Biochemist: The target is a TIGR04222 domain-containing membrane protein from Streptomyces, possibly just one domain of it: MTRSWGRRRDEDADGALDRYAYAFLAGGRRRVVESVVVTLTEQGVLSLRATRLRPTGEVQSAHAVEHAVIAACPRSKRVQEVIDAVGCSQPLDDIARRLVCLGLLSGRRQRTTRSGRRLLAAAASEGSLPR

The starting design is an 83-residue minibinder: MKVKGQFLYNLEDKYASEKEKKAAEKIFKELGLDPKDYESLHVIKKENGDVMVFLFDKNDLSKPDLSEEQKKKIEKLVEEAFQ

Predicted structure:
């Protein structure tokens, strides 16, 4: 079994289920935005200082949800404010809609279905997907 | 973007494998932190080999400083979870 933690980054560009879709299934909108914040901070697009996020001026992302987090942080903001602002944004609605179409979320309550739970479990047993 | 690897552990996630759960528990122990204080753990491996940890509780994000010894140990713990 070939394994690389983080292989989800390759799927981000392909239109297959990416790490943000998996984060949505695992913990909803909040975990998605957390993953975006972590990714952008590590890339140097955002900086973290005293529990606040601020843009650095670097922009290097193709994902709509990443652009939404950057747009939500035009100046220094608390992490919770960014999470709250993005959690109801169009890119997250688009992720949710795609997951509903695939039968992985329920349509009205956006809860992970049995199929979504099976997909998460299968990904975890491969040992290659972030949570 | 130059992330080589990512491990996300949701502390309330009933879908997590036993390998992932063990890895997260060992990482918290290595950091001297109590998992009950947190909602999620993110471990990032950069293409340059650097390892970073991010922790979320309900209000805040923290990023503990890691020694080089801790980075190597955490990297190995995550790799074991994915084997």
């Amino acid at each position: 079994m070939t394994r690389s933690w983080g292989r989800r980054r390759d799927e981000d560009a392909d239109g297959a289920l990416d790490r943000y879709a998996y984060a949505f299934l695992a913990g909803g909108r909040r975990r998605v935005v957390e993953s975006v914040v972590v990714t952008l901070t590590e890339q140097g697009v955002l900086s973290l200082r005293a529990t606040r996020l601020r843009p650095t001026g670097e922009v290097q992302s193709a994902h709509a949800v990443e652009h939404a987090v950057i747009a939500a942080c035009p100046r220094s903001k608390r992490v919770q404010e960014v999470i709250d602002a993005v959690g109801c944004s169009q890119p997250l609605d688009d992720i949710a809609r795609r997951l509903v179409c695939l039968g992985l979320l329920s349509g009205r309550r956006q809860r992970t279905t049995r199929s979504g739970r099976r997909l998460l479990a299968a990904a975890a047993s491969e040992g290659s997907l972030p949570r | 973007m130059k992330v080589k690897g990512q491990f996300l552990y949701n502390l309330e996630d009933k879908y997590a494998s036993e390998k992932e759960k063990k890895a997260a528990e060992k990482i918290f122990k290595e950091l001297g932190l109590d998992p009950k204080d947190y909602e999620s753990l993110h471990v990032i491996k950069k293409e340059n080999g650097d390892v970073m940890v991010f922790l979320f509780d309900k209000n805040d994000l923290s990023k503990p400083d890691l020694s080089e010894e801790q980075k190597k140990k955490i990297e190995k713990l995550v790799e074991e979870a994915f084997q």

What does the site look like?

Structural biologist: It is largely helical. Target V38, T39 and T41 offer surface to pack against, between the acidic E34 and E42, with the basic R30 and R31 nearby. Target W5, in a loop, and R117 also belong to the site. Every structure and outcome here reflects a model's prediction, with nothing measured at the bench.

Biochemist: Let's call the best design so far the parent, and compare each candidate with it. What do the binder mutations I44V and D60G do?

Structural biologist: That candidate is superior by the score and becomes the parent. In the second strand, I44 rests against target V38, whereas the smaller valine meets target E42. In a loop, D60 contacts target T51, while glycine only grazes target V79 and Q80. The mutations come together, so neither can take the credit.

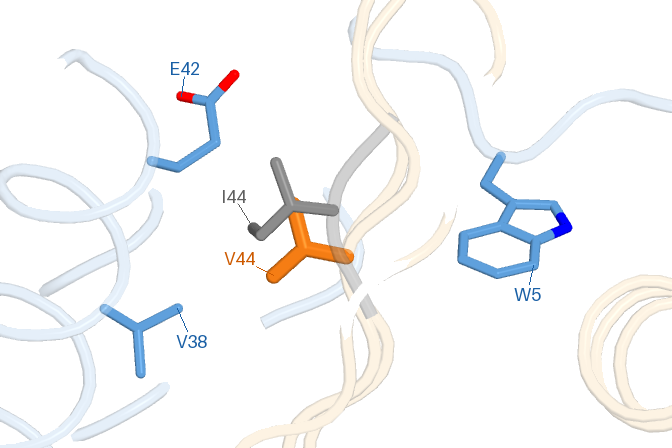
Binder I44V near target W5, V38 and E42, with the old side chain gray, the new one orange and target residues blue. Each close-up shows one of several predicted models, with close polar atoms joined by dashes; the discussion ignores those that don't recur across predictions.

Biochemist: What about E39M?

Structural biologist: It is far inferior by the score. Binder E39, in the second strand, forms salt bridges with target R30 and R31, despite lying near the like-charged target E34. Methionine merely leans on R30, the binder shifts, and its N10 loses a hydrogen bond to the target A26 backbone. Pairing with the arginines probably outweighs any repulsion from E34.

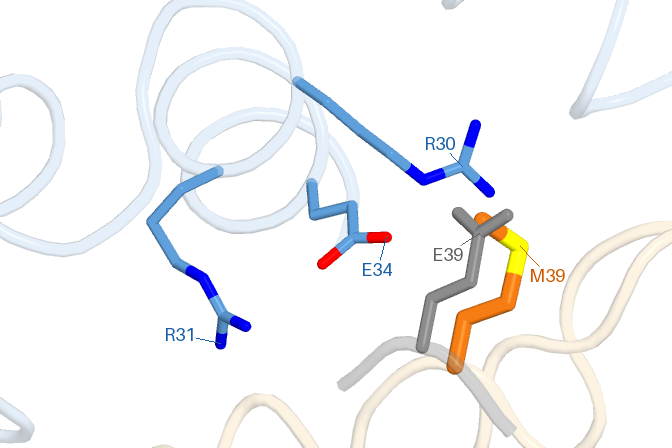
Binder E39M with target R30, R31 and E34.

Biochemist: And E39D at the same position?

Structural biologist: Inferior by the score, though less severely. Aspartate keeps the salt bridge to target R30 but loses the one to R31. It is a carbon shorter than glutamate, which suggests that reach matters as well as charge.

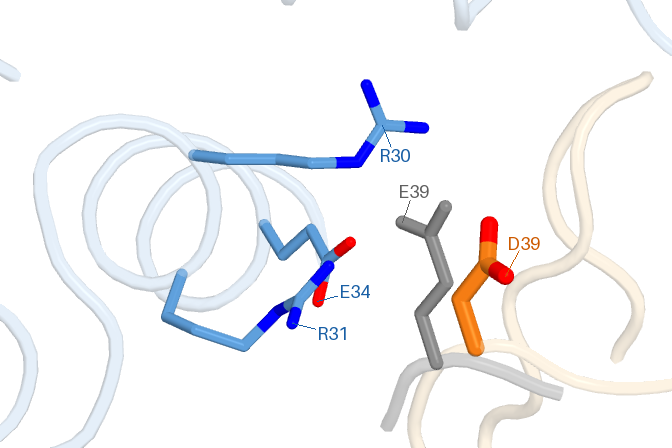
Binder E39D with target R30, R31 and E34.

Biochemist: How do E20K and K58L fare together?

Structural biologist: They come out about level with the parent and are not kept. In the first helix, binder E20 has a salt bridge to target R131, while lysine finds no lasting partner. Loop position 58 brushes target Q80 either way, and binder V3 gains contact with target R19. The changes may be minor, or may offset each other.

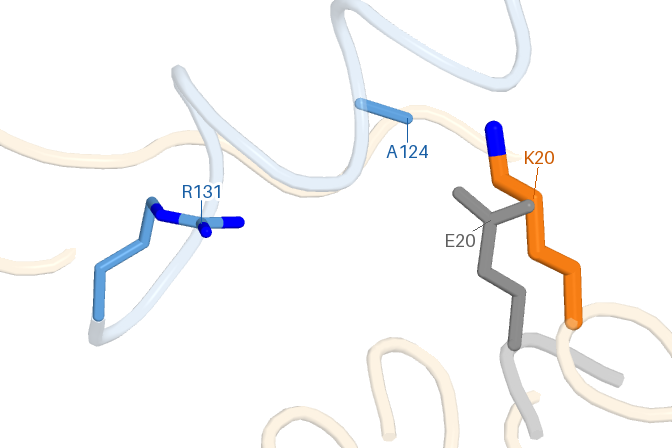
Binder E20K with target A124 and R131.

Biochemist: What happens with N10S?

Structural biologist: By the score, this candidate is inferior. Binder N10, in the first strand, hydrogen-bonds to the target A26 backbone and to target R31, which it also lies against. Serine hardly reaches R31, the pose moves, and binder E39 and S40 lose contacts with that arginine. The longer amide seems to help hold this region in place.

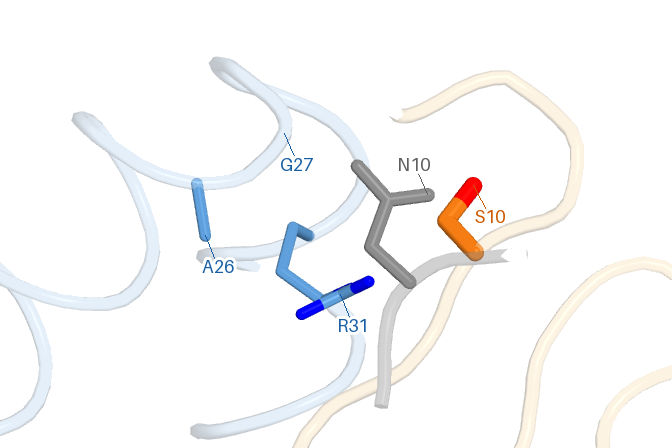
Binder N10S with target A26, G27 and R31.

Biochemist: And F54L?

Structural biologist: That mutation is far inferior by the score. Binder F54, in the third strand, covers target V38 and T41. With leucine, the binder cannot be placed reliably, so there are no new contacts to interpret. Leucine is hydrophobic too, but perhaps cannot replace the broad, flat ring.

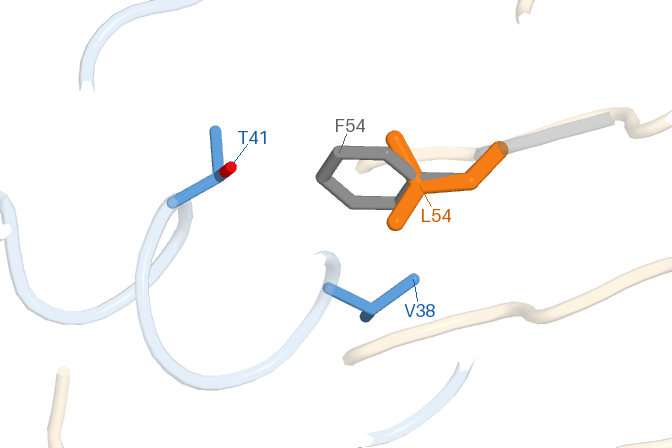
Binder F54L, laid onto the parent's pose, with target V38 and T41.

Biochemist: What does V3I do?

Structural biologist: It makes a candidate that is superior by the score, and it is carried forward. Binder V3, in the N-terminal loop, has no consistent target contact, whereas isoleucine reaches target T39. The extra carbon plausibly closes a gap. Elsewhere, binder Q6 gains contact with target R19, and binder F54 loses contact with target T41.

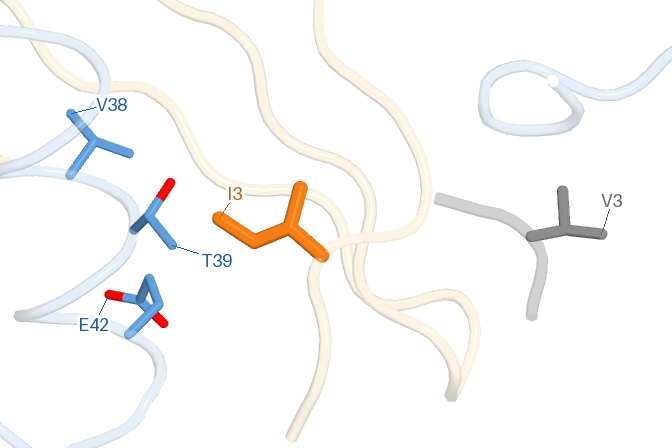
Binder V3I with target V38, T39 and E42, the old binder laid onto the new pose.

Biochemist: How about F82T?

Structural biologist: The result is far inferior by the score. Binder F82, in the second helix, sits against target A124 and shares a backbone hydrogen bond with target G127. Threonine keeps neither, and binder E39 switches its salt bridge from target R31 to R30. A small, polar, beta-branched residue may both pack poorly here and unsettle the helix end.

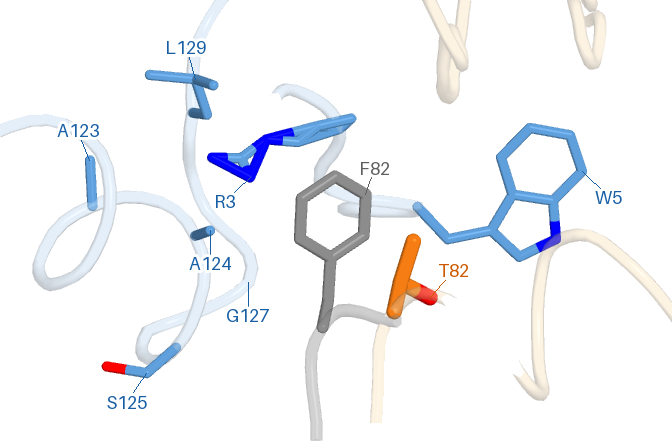
Binder F82T with target residues including W5, A124 and G127.

Biochemist: What if E39D is combined with A81V?

Structural biologist: The pair is far inferior by the score. Binder position 39 trades its salt bridge with target R31 for a backbone hydrogen bond. In the second helix, valine loses the faint contact that A81 makes with target A124. E39D alone is inferior on an earlier parent, so it probably contributes, but its share here is unknown.

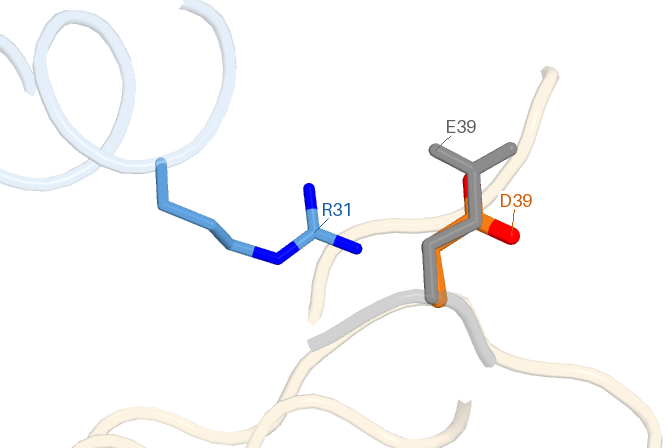
Binder E39D with target R31.

Biochemist: What comes of F54M?

Structural biologist: Methionine is inferior by the score. In this parent, F54 lies against target V38 and E42. M54 contacts target V38 and T41, while binder F82 comes away from target A124. A flexible chain may fill the ring's space better than leucine does, yet still only in part.

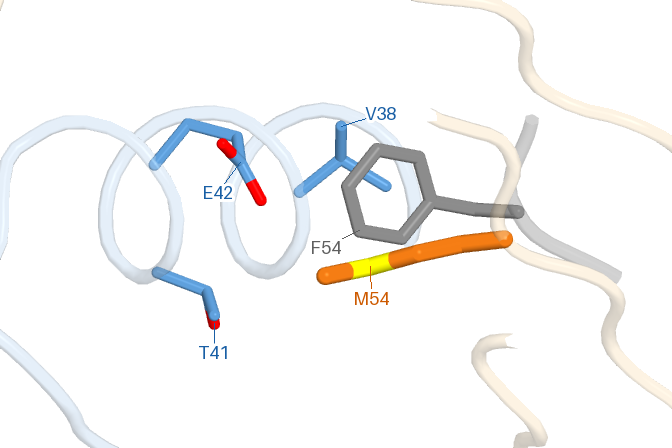
Binder F54M with target V38, T41 and E42.

Biochemist: And D13N?

Structural biologist: Also inferior by the score. Binder D13, in a loop, forms a salt bridge with target R117. Asparagine loses it and only skims target A26. The two side chains are nearly the same size, so the missing charge is the likely cause.

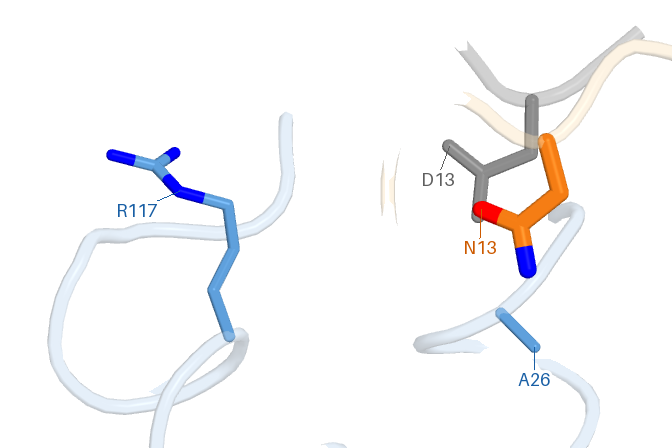
Binder D13N with target A26 and R117.

Biochemist: How does H42Y compare with the parent?

Structural biologist: By the score, it is far inferior. Binder H42, in the second strand, hydrogen-bonds to target E34 and nestles against E34, S35 and V38. Tyrosine keeps all but the S35 contact, yet the binder shifts, and its L8 and N10 lose contacts with target A23 and A26, respectively. The larger ring probably fits only by displacing the binder.

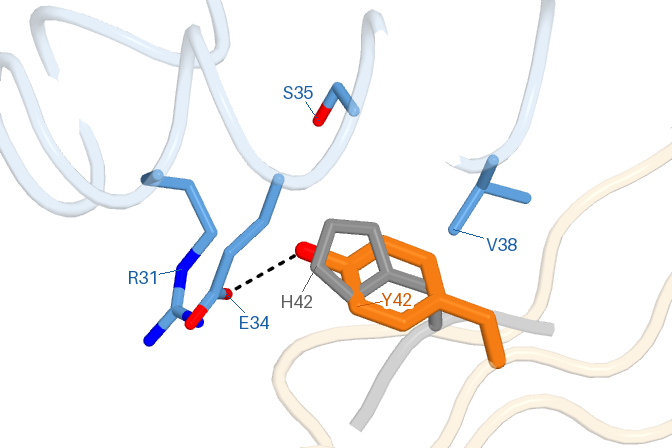
Binder H42Y with target R31, E34, S35 and V38.

Biochemist: What about K4S with D57F?

Structural biologist: Together they are far inferior by the score. In the first strand, K4 lightly touches target W5, G6 and R7, while serine makes a backbone hydrogen bond to the target's own S4. In a loop, D57 has a backbone hydrogen bond to target Q80, whereas phenylalanine finds no stable contact. Salt bridges from binder D13 to target R117 and binder K63 to target E42 also disappear. Either mutation could be responsible.

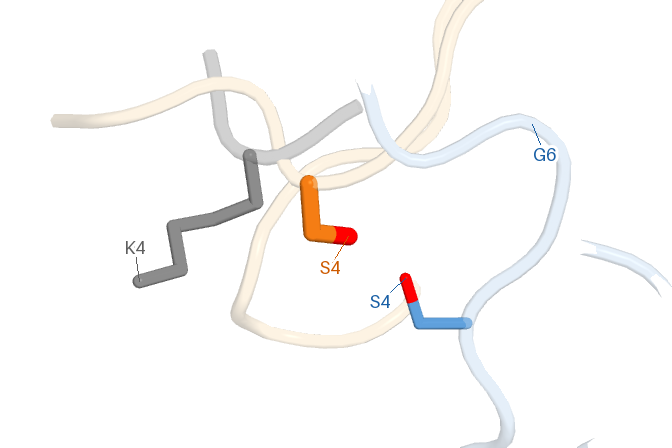
Binder K4S with target S4 and G6.

Biochemist: What does A81G do?

Structural biologist: It leaves the candidate far inferior by the score. Glycine gives up only a glancing contact with target A124, which hardly explains so large a drop. Binder F56 and D57 also lose contacts with target V79 and Q80, respectively. Glycine, like valine, favors helices less than alanine does, so the effect may run through the binder's own fold.

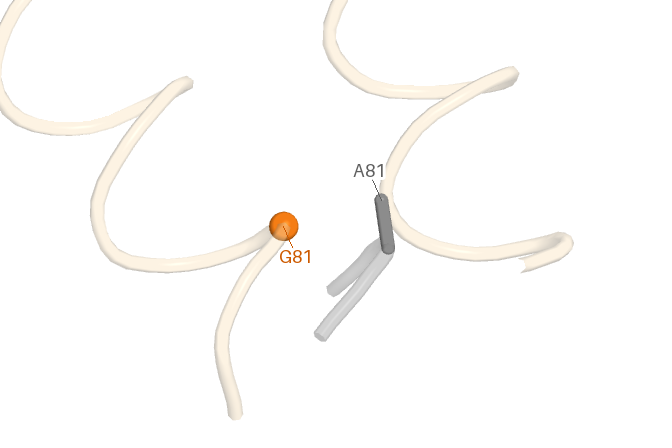
Binder A81G, with no target residue close enough to be drawn.

Biochemist: And V51L with D57I?

Structural biologist: This candidate, too, is far inferior by the score. In the third strand, leucine loses V51's slight contact with target W5. Isoleucine loses D57's backbone hydrogen bond to target Q80 and just grazes target R30. The pose changes, breaking the links from binder N10 to target A26 and binder E39 to target R31. Both candidates with a hydrophobic residue at 57 fare badly, but neither isolates that mutation.

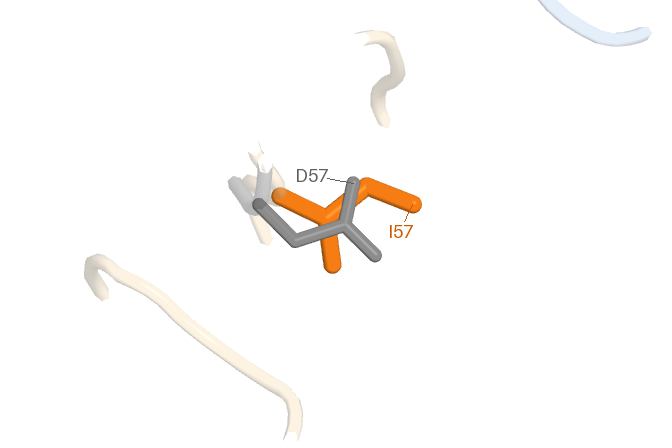
Binder D57I, with no target residue close enough to be drawn.

Biochemist: What happens with F54Y?

Structural biologist: Tyrosine is superior by the score and is kept. It preserves phenylalanine's contacts with target V38 and E42, adds target T41, and hydrogen-bonds to E42. The ring likely supplies the packing while the hydroxyl suits the acidic neighbor. That apparently outweighs losses elsewhere, including the bond from binder D57 to target Q80.

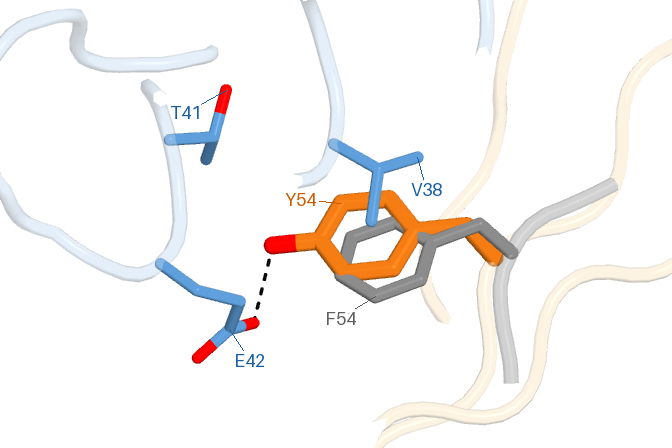
Binder F54Y with target V38, T41 and E42.

Biochemist: Which design is best overall?

Structural biologist: The one carrying V3I, I44V, F54Y and D60G. It is far superior to the start by the score, and its interface is predicted with confidence. Its sequence is: MKIKGQFLYNLEDKYASEKEKKAAEKIFKELGLDPKDYESLHVVKKENGDVMVYLFDKNGLSKPDLSEEQKKKIEKLVEEAFQ

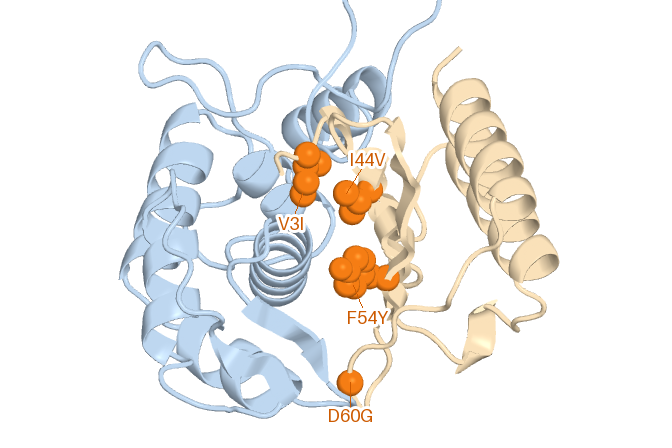
The final complex, with the target pale blue, the binder pale orange and side chains that differ from the start as orange spheres.

Biochemist: So what does this target want from a binder?

Structural biologist: The predictions favor strands that fit closely against the target's helical stretch from R30 to E42. On the binder, that means an aromatic ring at 54, preferably tyrosine, over target V38, T41 and E42, and a compact histidine at 42 against target E34 and S35. They also favor glutamate at 39 for target R30 and R31, and asparagine at 10 for target A26 and R31.

Around that center, they favor isoleucine at 3 against target T39, aspartate at 13 opposite target R117, and a helix that keeps A81 and F82, with the ring on target W5 and A124. Binder V44 and G60 are supported only as a pair.

For predicted binding, avoid removing the charge at binder positions 13 or 39, shortening 10 or 39, enlarging 42 to tyrosine, losing the rings at 54 or 82, or putting glycine at 81. Hydrophobic residues at 57 also look unfavorable, on less direct evidence.